# Reshaping a minibinder against a clostridial endonuclease

Our starting design was a 74-residue minibinder that laid two helices against an endonuclease from Clostridia, possibly a single domain of it. Every structure and binding outcome here was computed, and none was measured.

The target: MNKYFKKDNSYPNEAFIQFSIEKYFNDLGYEIDTLNQVDLIARKNDECWIVEAKGITSSVGLDFNTCLGQLIKSMKNDLSIYSIAVPKHIKYKRQCKLIPDYFRQLIKLHILLIDEKGDVTIIYPYDDISDKFLL

The starting design: MSEFELRIVAALPRFLQDARRRLEERRENGGEEGEEEEEDEEDDYYGDDDDDEIYTLKTMIVFFYDALEEVIAQ

In silico complex, binder last:
Amino acid sequence: MNKYFKKDNSYPNEAFIQFSIEKYFNDLGYEIDTLNQVDLIARKNDECWIVEAKGITSSVGLDFNTCLGQLIKSMKNDLSIYSIAVPKHIKYKRQCKLIPDYFRQLIKLHILLIDEKGDVTIIYPYDDISDKFLL
Amino acid sequence: MSEFELRIVAALPRFLQDARRRLEERRENGGEEGEEEEEDEEDDYYGDDDDDEIYTLKTMIVFFYDALEEVIAQ
């Protein structure tokens, strides 16, 4: 572990979110790739996750909408699982709830929620968003 | 363009229309806060404008329209 890791990895900053998703997929046996344009690619067998990570900033709404817009531009086929990883936090709950269910289902958007312990909860396209934010 | 891409391109206009409709509904109701989806605890959070549903909907429309235009340009 290097000193950089200890410096600014507190929940809910983006570095914490990034570390949490890397650990989650690695613990499940995925091969992790962080050298591409996206924040994380995780591969296991025929399954491929493409993940963008966001922490809490001063402009959560703008950051979320920008990130999702960029993700939509990259969605080429449904062989990959496209997702956004965000803190399990009321501000992101509000953002996620503005996305209609039919839209999440049509684009197959997955959302990864990271809590302060670094635990990951998946919101599948057909899941109820509010249920997944309950603590 | 793949079938998946075509599905995404077809879904974006409907989403944008729904976002505009929701934005108009908020303006007709006098821009009152969404009391039914009321935030629970008020924090000492800076950037109060981020909690404004009207502002957020406008931002969504801008960025998702840009995404649609770029995908179609292919």

The binder's first helix set F4, I8, A11, L12 and F15 along a hydrophobic surface that included target M75, F103, L106 and I107. Its third helix covered target L62, N65, G69 and L98. Binder E5 and E70 formed salt bridges with target K76 and K73, respectively.

Each step began from the best design so far, which I'll call the parent sequence. Residues belong to the binder unless I assign them to the target.

## Step 1: K58E, T59H, F63V and F64Y

Next to the parent sequence, this variant was predicted to bind better. In the third helix, H59 kept threonine's contact with target L62 and added a hydrogen bond to target N65. Y64 traded target I99 for I72, the smaller V63 largely withdrew, and position 58 remained out of contact. The new hydrogen bond may have helped, but no substitution was isolated. All four were carried forward.

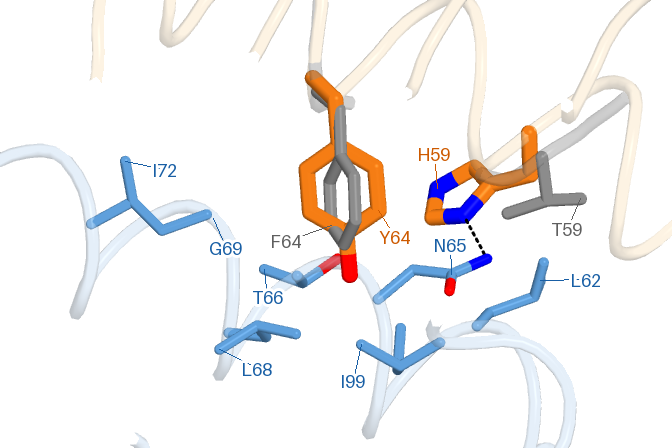
F64Y and T59H, with old side chains gray and new ones orange, beside target residues in blue, including L62, N65 and I72. In every panel, a dashed line is a polar contact in that particular model; the text counts only contacts that most of the models share.

## Step 2: D50W, T56Q, L57W and Y64K

If these substitutions were made, the prediction ran, binding would suffer, so they were dropped. The binder shifted, with W57 reaching target N65 and L68, Q56 meeting target L62, and W50 finding no partner. K64 gave up the ring's packing against target L68 and G69 and brought a positive charge near target K76, plausibly a poor exchange.

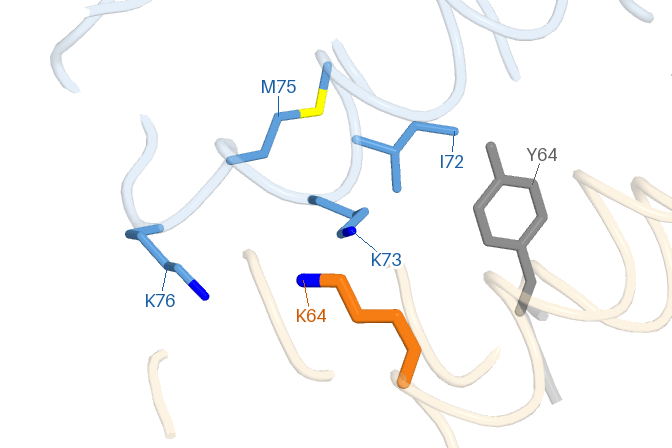
Y64K near target I72 and K76, with the old binder laid onto the new pose.

## Step 3: R7D, I8W, R14F and F15H

In the modelled complex, this variant bound far less favorably than the parent sequence, and it was discarded. It could not be placed reliably, so we have only the old contacts. R7 had paired with target D78, which aspartate might repel. Tryptophan might crowd target M75, and histidine is more polar than the ring that had covered target I99, P100 and F103.

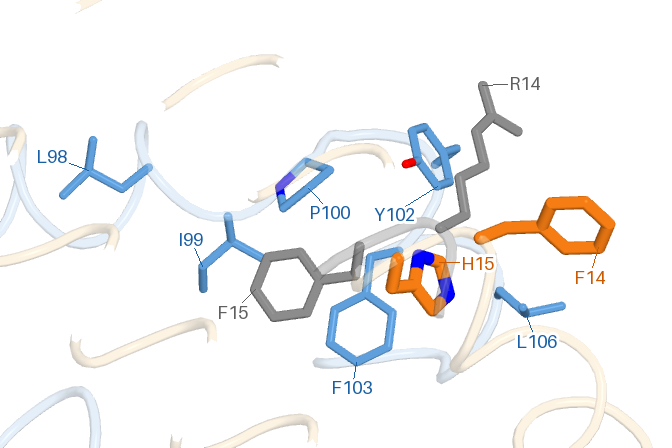
F15H and R14F beside target P100, Y102 and F103.

## Step 4: R14F and D50K

This pair was predicted to bind about as well as the parent sequence, which stayed in place. F14 lay against target Y102 as arginine had, suggesting that this contact needed no charge. Position 50 lost only a glancing touch on target S58.

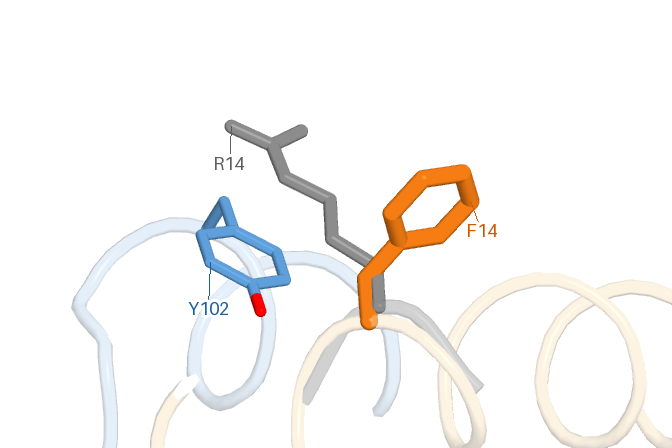
R14F beside target Y102.

## Step 5: D40E and E70D

With these substitutions, binding was expected to be essentially untouched, and neither was kept. Position 40, in the second helix, had no lasting contact. The shorter D70 still touched target K73 but lost its salt bridge, apparently at little cost.

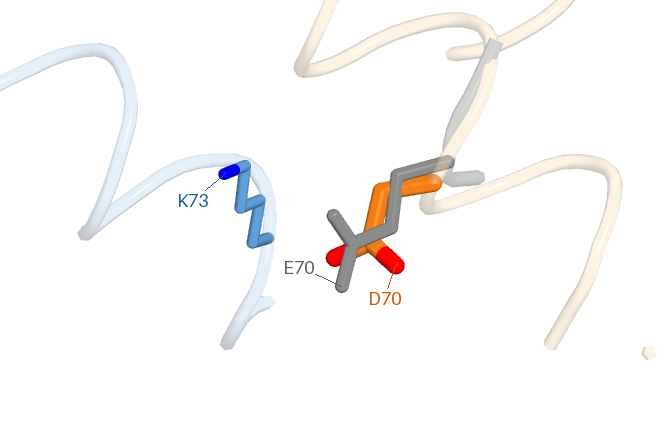
E70D beside target K73.

## Step 6: L12F, F15Y, D50E and D66K

Modelled binding was far less favorable for this variant, which was rejected without a dependable structure. L12 and F15 had both rested on target F103, where larger side chains might not fit. D66K reversed a charge that had paired with target K73, while position 50 had been peripheral.

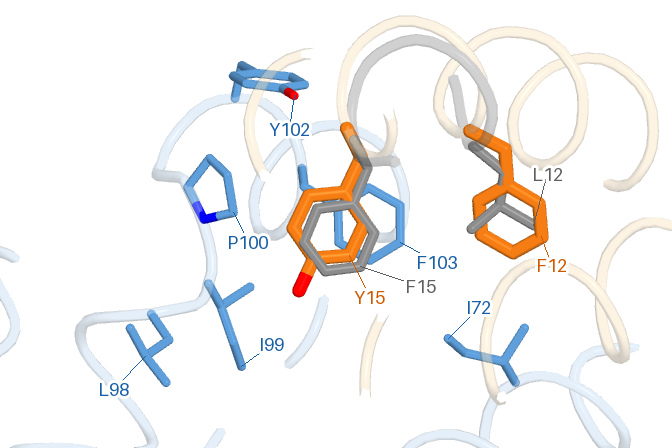
F15Y and L12F near target I72, P100 and F103.

## Step 7: F15L and T56N

Beside the parent sequence, this variant was predicted to bind about equally well, and it was not adopted. L15 gave up target I99 but held target P100 and F103, so an aromatic ring seemed optional. N56 added side-chain hydrogen bonds to target N65 and Q95, while Y64 and A67 each lost some packing.

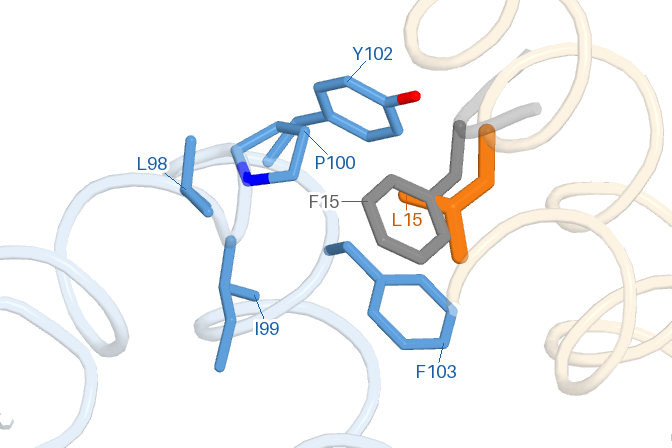
F15L beside target I99, P100 and F103.

## Step 8: A11Q and F15Y

Making these substitutions was expected to compromise binding severely, so both were dropped. No trustworthy arrangement emerged. Little A11 had nestled against target F103 and L106, where glutamine would add bulk and polarity. Tyrosine would bring a hydroxyl to the hydrophobic patch around target P100. It had now figured in two large setbacks, though never alone.

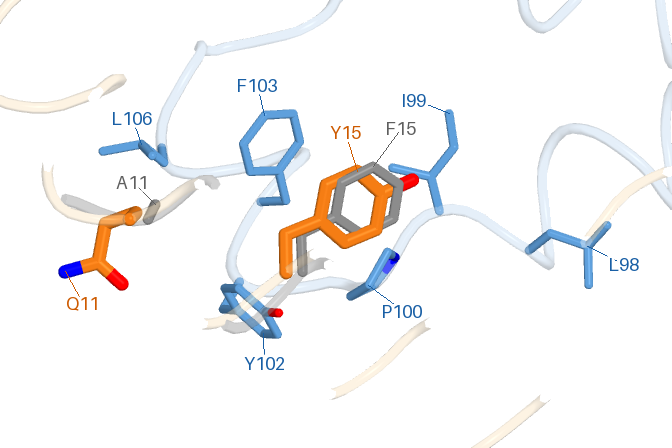
F15Y and A11Q near target P100, F103 and L106.

## Step 9: E37W, D40V, D50H and A67E

In the computed complex, this variant bound less favorably, and the parent sequence stood. W37, in the second helix, lost a salt bridge to target R94, and E67 lost alanine's packing against target I72 and K73. Neither V40 nor H50 engaged the target. The whole binder also shifted, making the cause hard to locate.

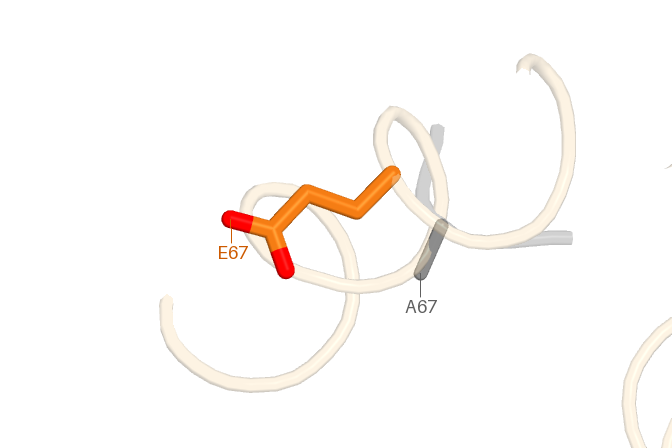
A67E, with the old binder laid onto the new pose and no target residue near enough to draw.

## Step 10: R14M and M60F

Compared with the parent sequence, this pair was predicted to bind worse and was set aside. M14 preserved the contact with target Y102. F60 kept target N65 but lost target L98, and nearby Y64 left target I72. Perhaps flexible methionine followed this surface better than a rigid ring could.

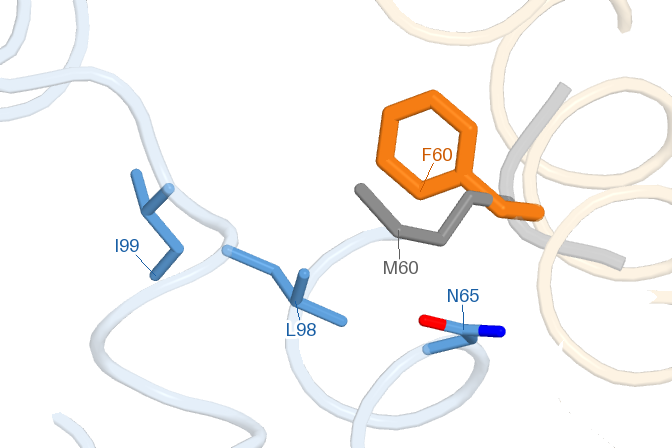
M60F among target N65, L98 and I99.

## Step 11: I8L, R14E, T56R and A67D

These substitutions were expected to weaken binding greatly, and none was retained. With no reliable structure, we can only speculate. A67D put a charge where alanine had met target I72 and K73, and T56R added bulk by target G61. I8L changed the branching beside target M75, and R14E reversed the charge beside target Y102.

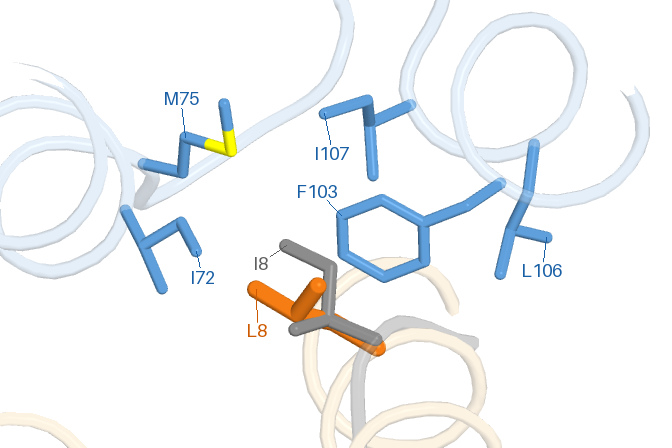
I8L near target I72, M75 and I107.

## Step 12: F4L and A10V

In the modelled complex, this variant bound far more favorably and became the parent sequence. Near the start of the first helix, L4 retained packing against target M75, Y82 and I107. The ring's packing on target N77 and D78 gave way to backbone hydrogen bonds from E3 and L4 to target D78. I8 gained target I72, although Y64 lost it and R7 lost its salt bridge.

Since V10 made no lasting contact, a smaller side chain at position 4 may have let the helix settle better. Still, the two substitutions were never separated.

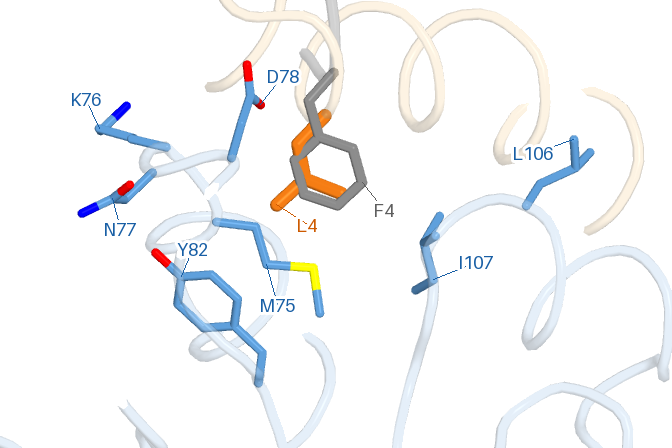
F4L among target M75, D78, Y82 and I107.

## Step 13: E5D, R14F, Y46P and E53D

Next to the new parent sequence, this variant was predicted to bind worse, and it was dropped. The shorter D5 lost the salt bridge to target K76, and S2 lost its hydrogen bond to that residue's backbone, possibly loosening this end of the helix. The bridge from D49 to target R94 also disappeared. F14 still met target Y102, while P46 and D53 had no partners.

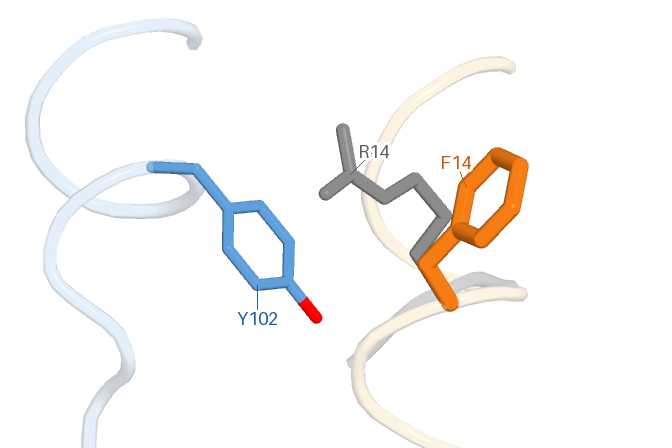
R14F next to target Y102.

## Step 14: I8K and E53V

If this pair were introduced, predicted binding would fall sharply, so the parent sequence stayed. The variant found no convincing placement. I8 had sat among target I72, M75 and I107, whereas E53 had only grazed target L98. Putting a charge into that hydrophobic cluster seemed the likelier problem.

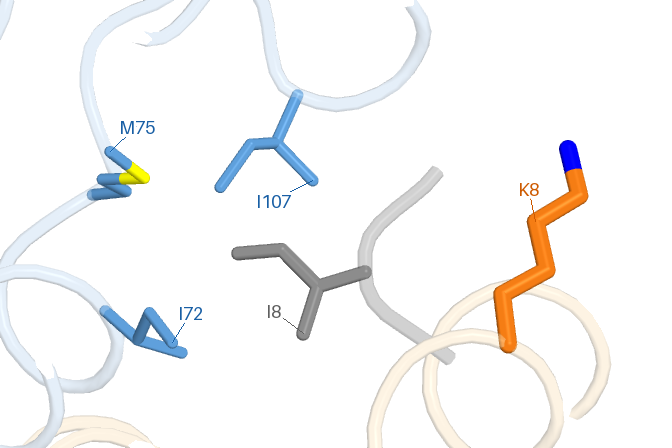
I8K near target I72, M75 and I107, with the variant laid onto the earlier design's pose.

## Step 15: E5D, F15M, D18V and E53F

Computed binding was far less favorable here, and the variant was rejected, its position unresolved. Valine could not supply the side-chain hydrogen bond from D18 to target Y102, and methionine replaced the ring on target P100 and F103. E5D again shortened the reach toward target K76, while E53F added bulk near target L98. Several costs may have accumulated.

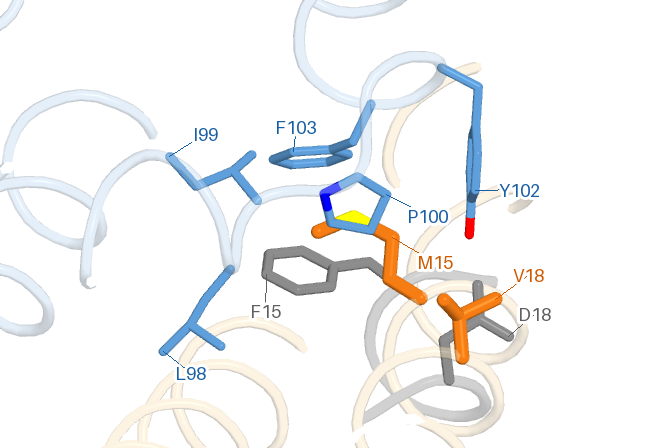
F15M and D18V beside target P100, Y102 and F103.

## Step 16: E5Q, Y46A, T56L and H59N

This variant was predicted to bind about as well as the parent sequence, which was retained. Q5 touched target K76 without a salt bridge, hinting that reach mattered more than charge. N59 preserved histidine's contacts with target L62 and N65. L56 stayed on target G61 but lost the backbone hydrogen bond to target N65, and A46 remained uninvolved.

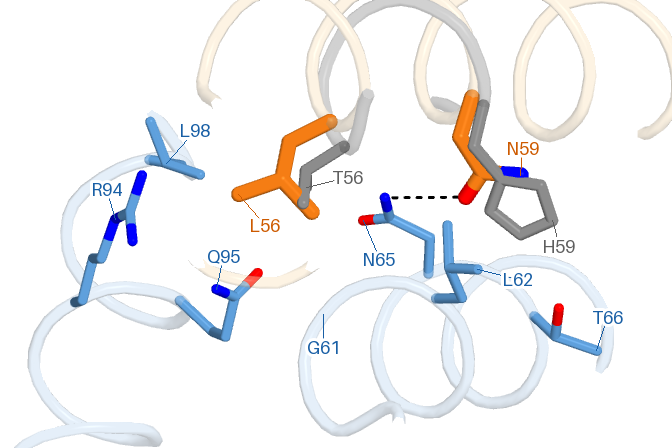
T56L and H59N near target G61, L62 and N65.

## Step 17: A11M, Y46T, A67W and E70D

With these substitutions, binding was expected to be badly compromised, and they were discarded. No reliable complex emerged. E70D had been tolerated earlier, and position 46 had lacked a partner. That pointed toward the alanines, whose replacements might crowd target F103 and L106 in one case and target K73 in the other.

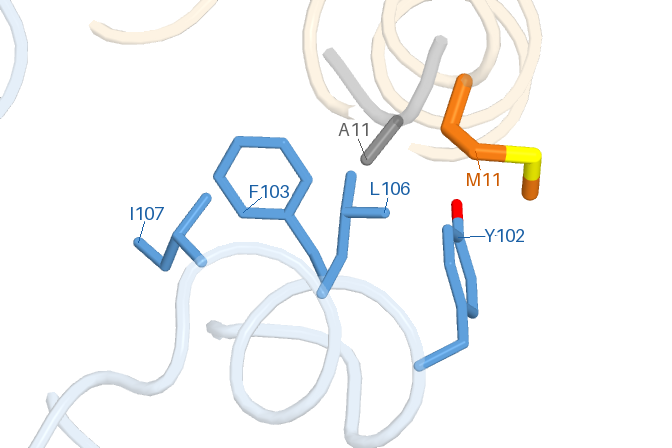
A11M beside target F103 and L106.

## Step 18: D44L and Y46P

In the modelled complex, this pair bound about as favorably as the parent sequence and was not kept. Neither loop position held the target before or after. D49 lost its salt bridge to target R94, which suggested that this link was dispensable.

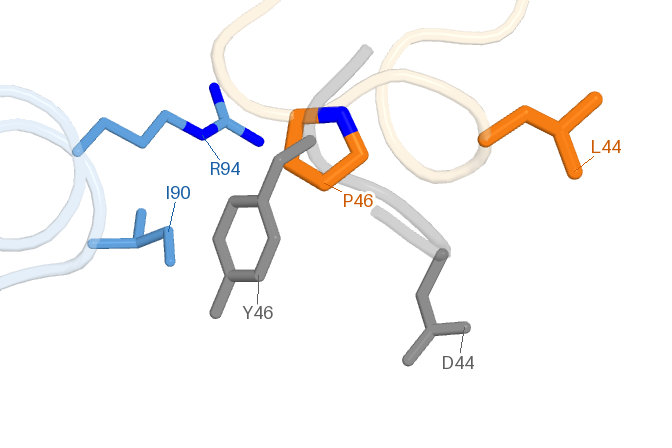
Y46P and D44L with target I90 and R94.

## Step 19: E5P, I8N, D18L and A67Y

Against the parent sequence, this variant was predicted to bind far worse, and it was dropped with its placement uncertain. Proline could disturb the first helix near target K76, and asparagine would bring polarity to target M75 and I107. L18 could not replace aspartate's hydrogen bond to target Y102, and Y67 might crowd target K73. Any of these could have contributed.

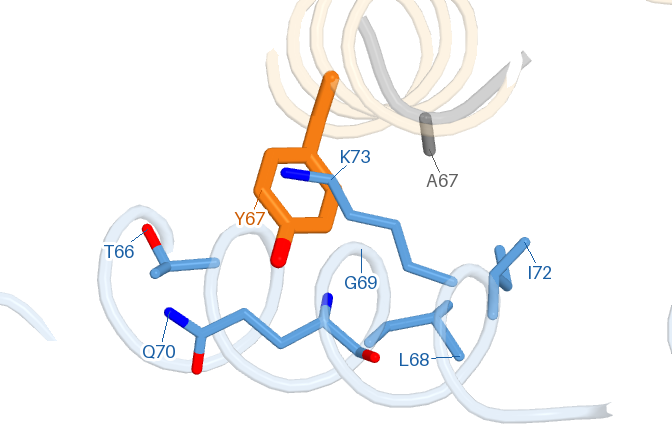
A67Y near target G69, I72 and K73, with the variant laid onto the earlier design's pose.

## The design with F4L, A10V, K58E, T59H, F63V and F64Y

The best design overall combined the substitutions of steps 1 and 12. It was predicted to bind far better than the start, with a confidently modelled interface.

Its sequence: MSELELRIVVALPRFLQDARRRLEERRENGGEEGEEEEEDEEDDYYGDDDDDEIYTLEHMIVVYYDALEEVIAQ

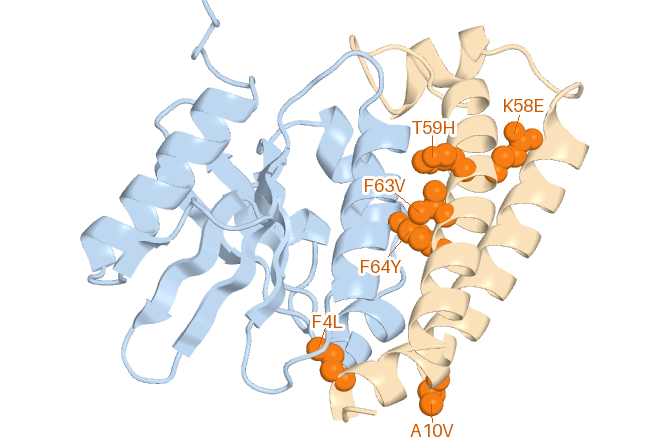
The whole final complex, with the target pale blue, the binder pale orange and the side chains that differ from the start as orange spheres.

So what did this target want? Along the first helix, the predictions favored hydrophobic side chains of the right size: leucine at 4 and isoleucine at 8 against target M75 and I107, then alanine at 11, leucine at 12, and phenylalanine or leucine at 15 against target F103. They also favored keeping D18 by target Y102 and enough reach at position 5 to meet target K76.

Along the third helix, they favored histidine or asparagine at 59 to hydrogen-bond with target N65, methionine at 60 on target L98, tyrosine at 64 over target L68 and G69, and a small alanine at 67. Positions 14, 56 and 70 and the loop allowed some variety.

The warnings came from grouped substitutions, so each remains an inference. Even so, the predictions favored avoiding polar or charged residues at 8, lysine at 64, polar rings at 15, and anything larger than alanine at 11 or 67.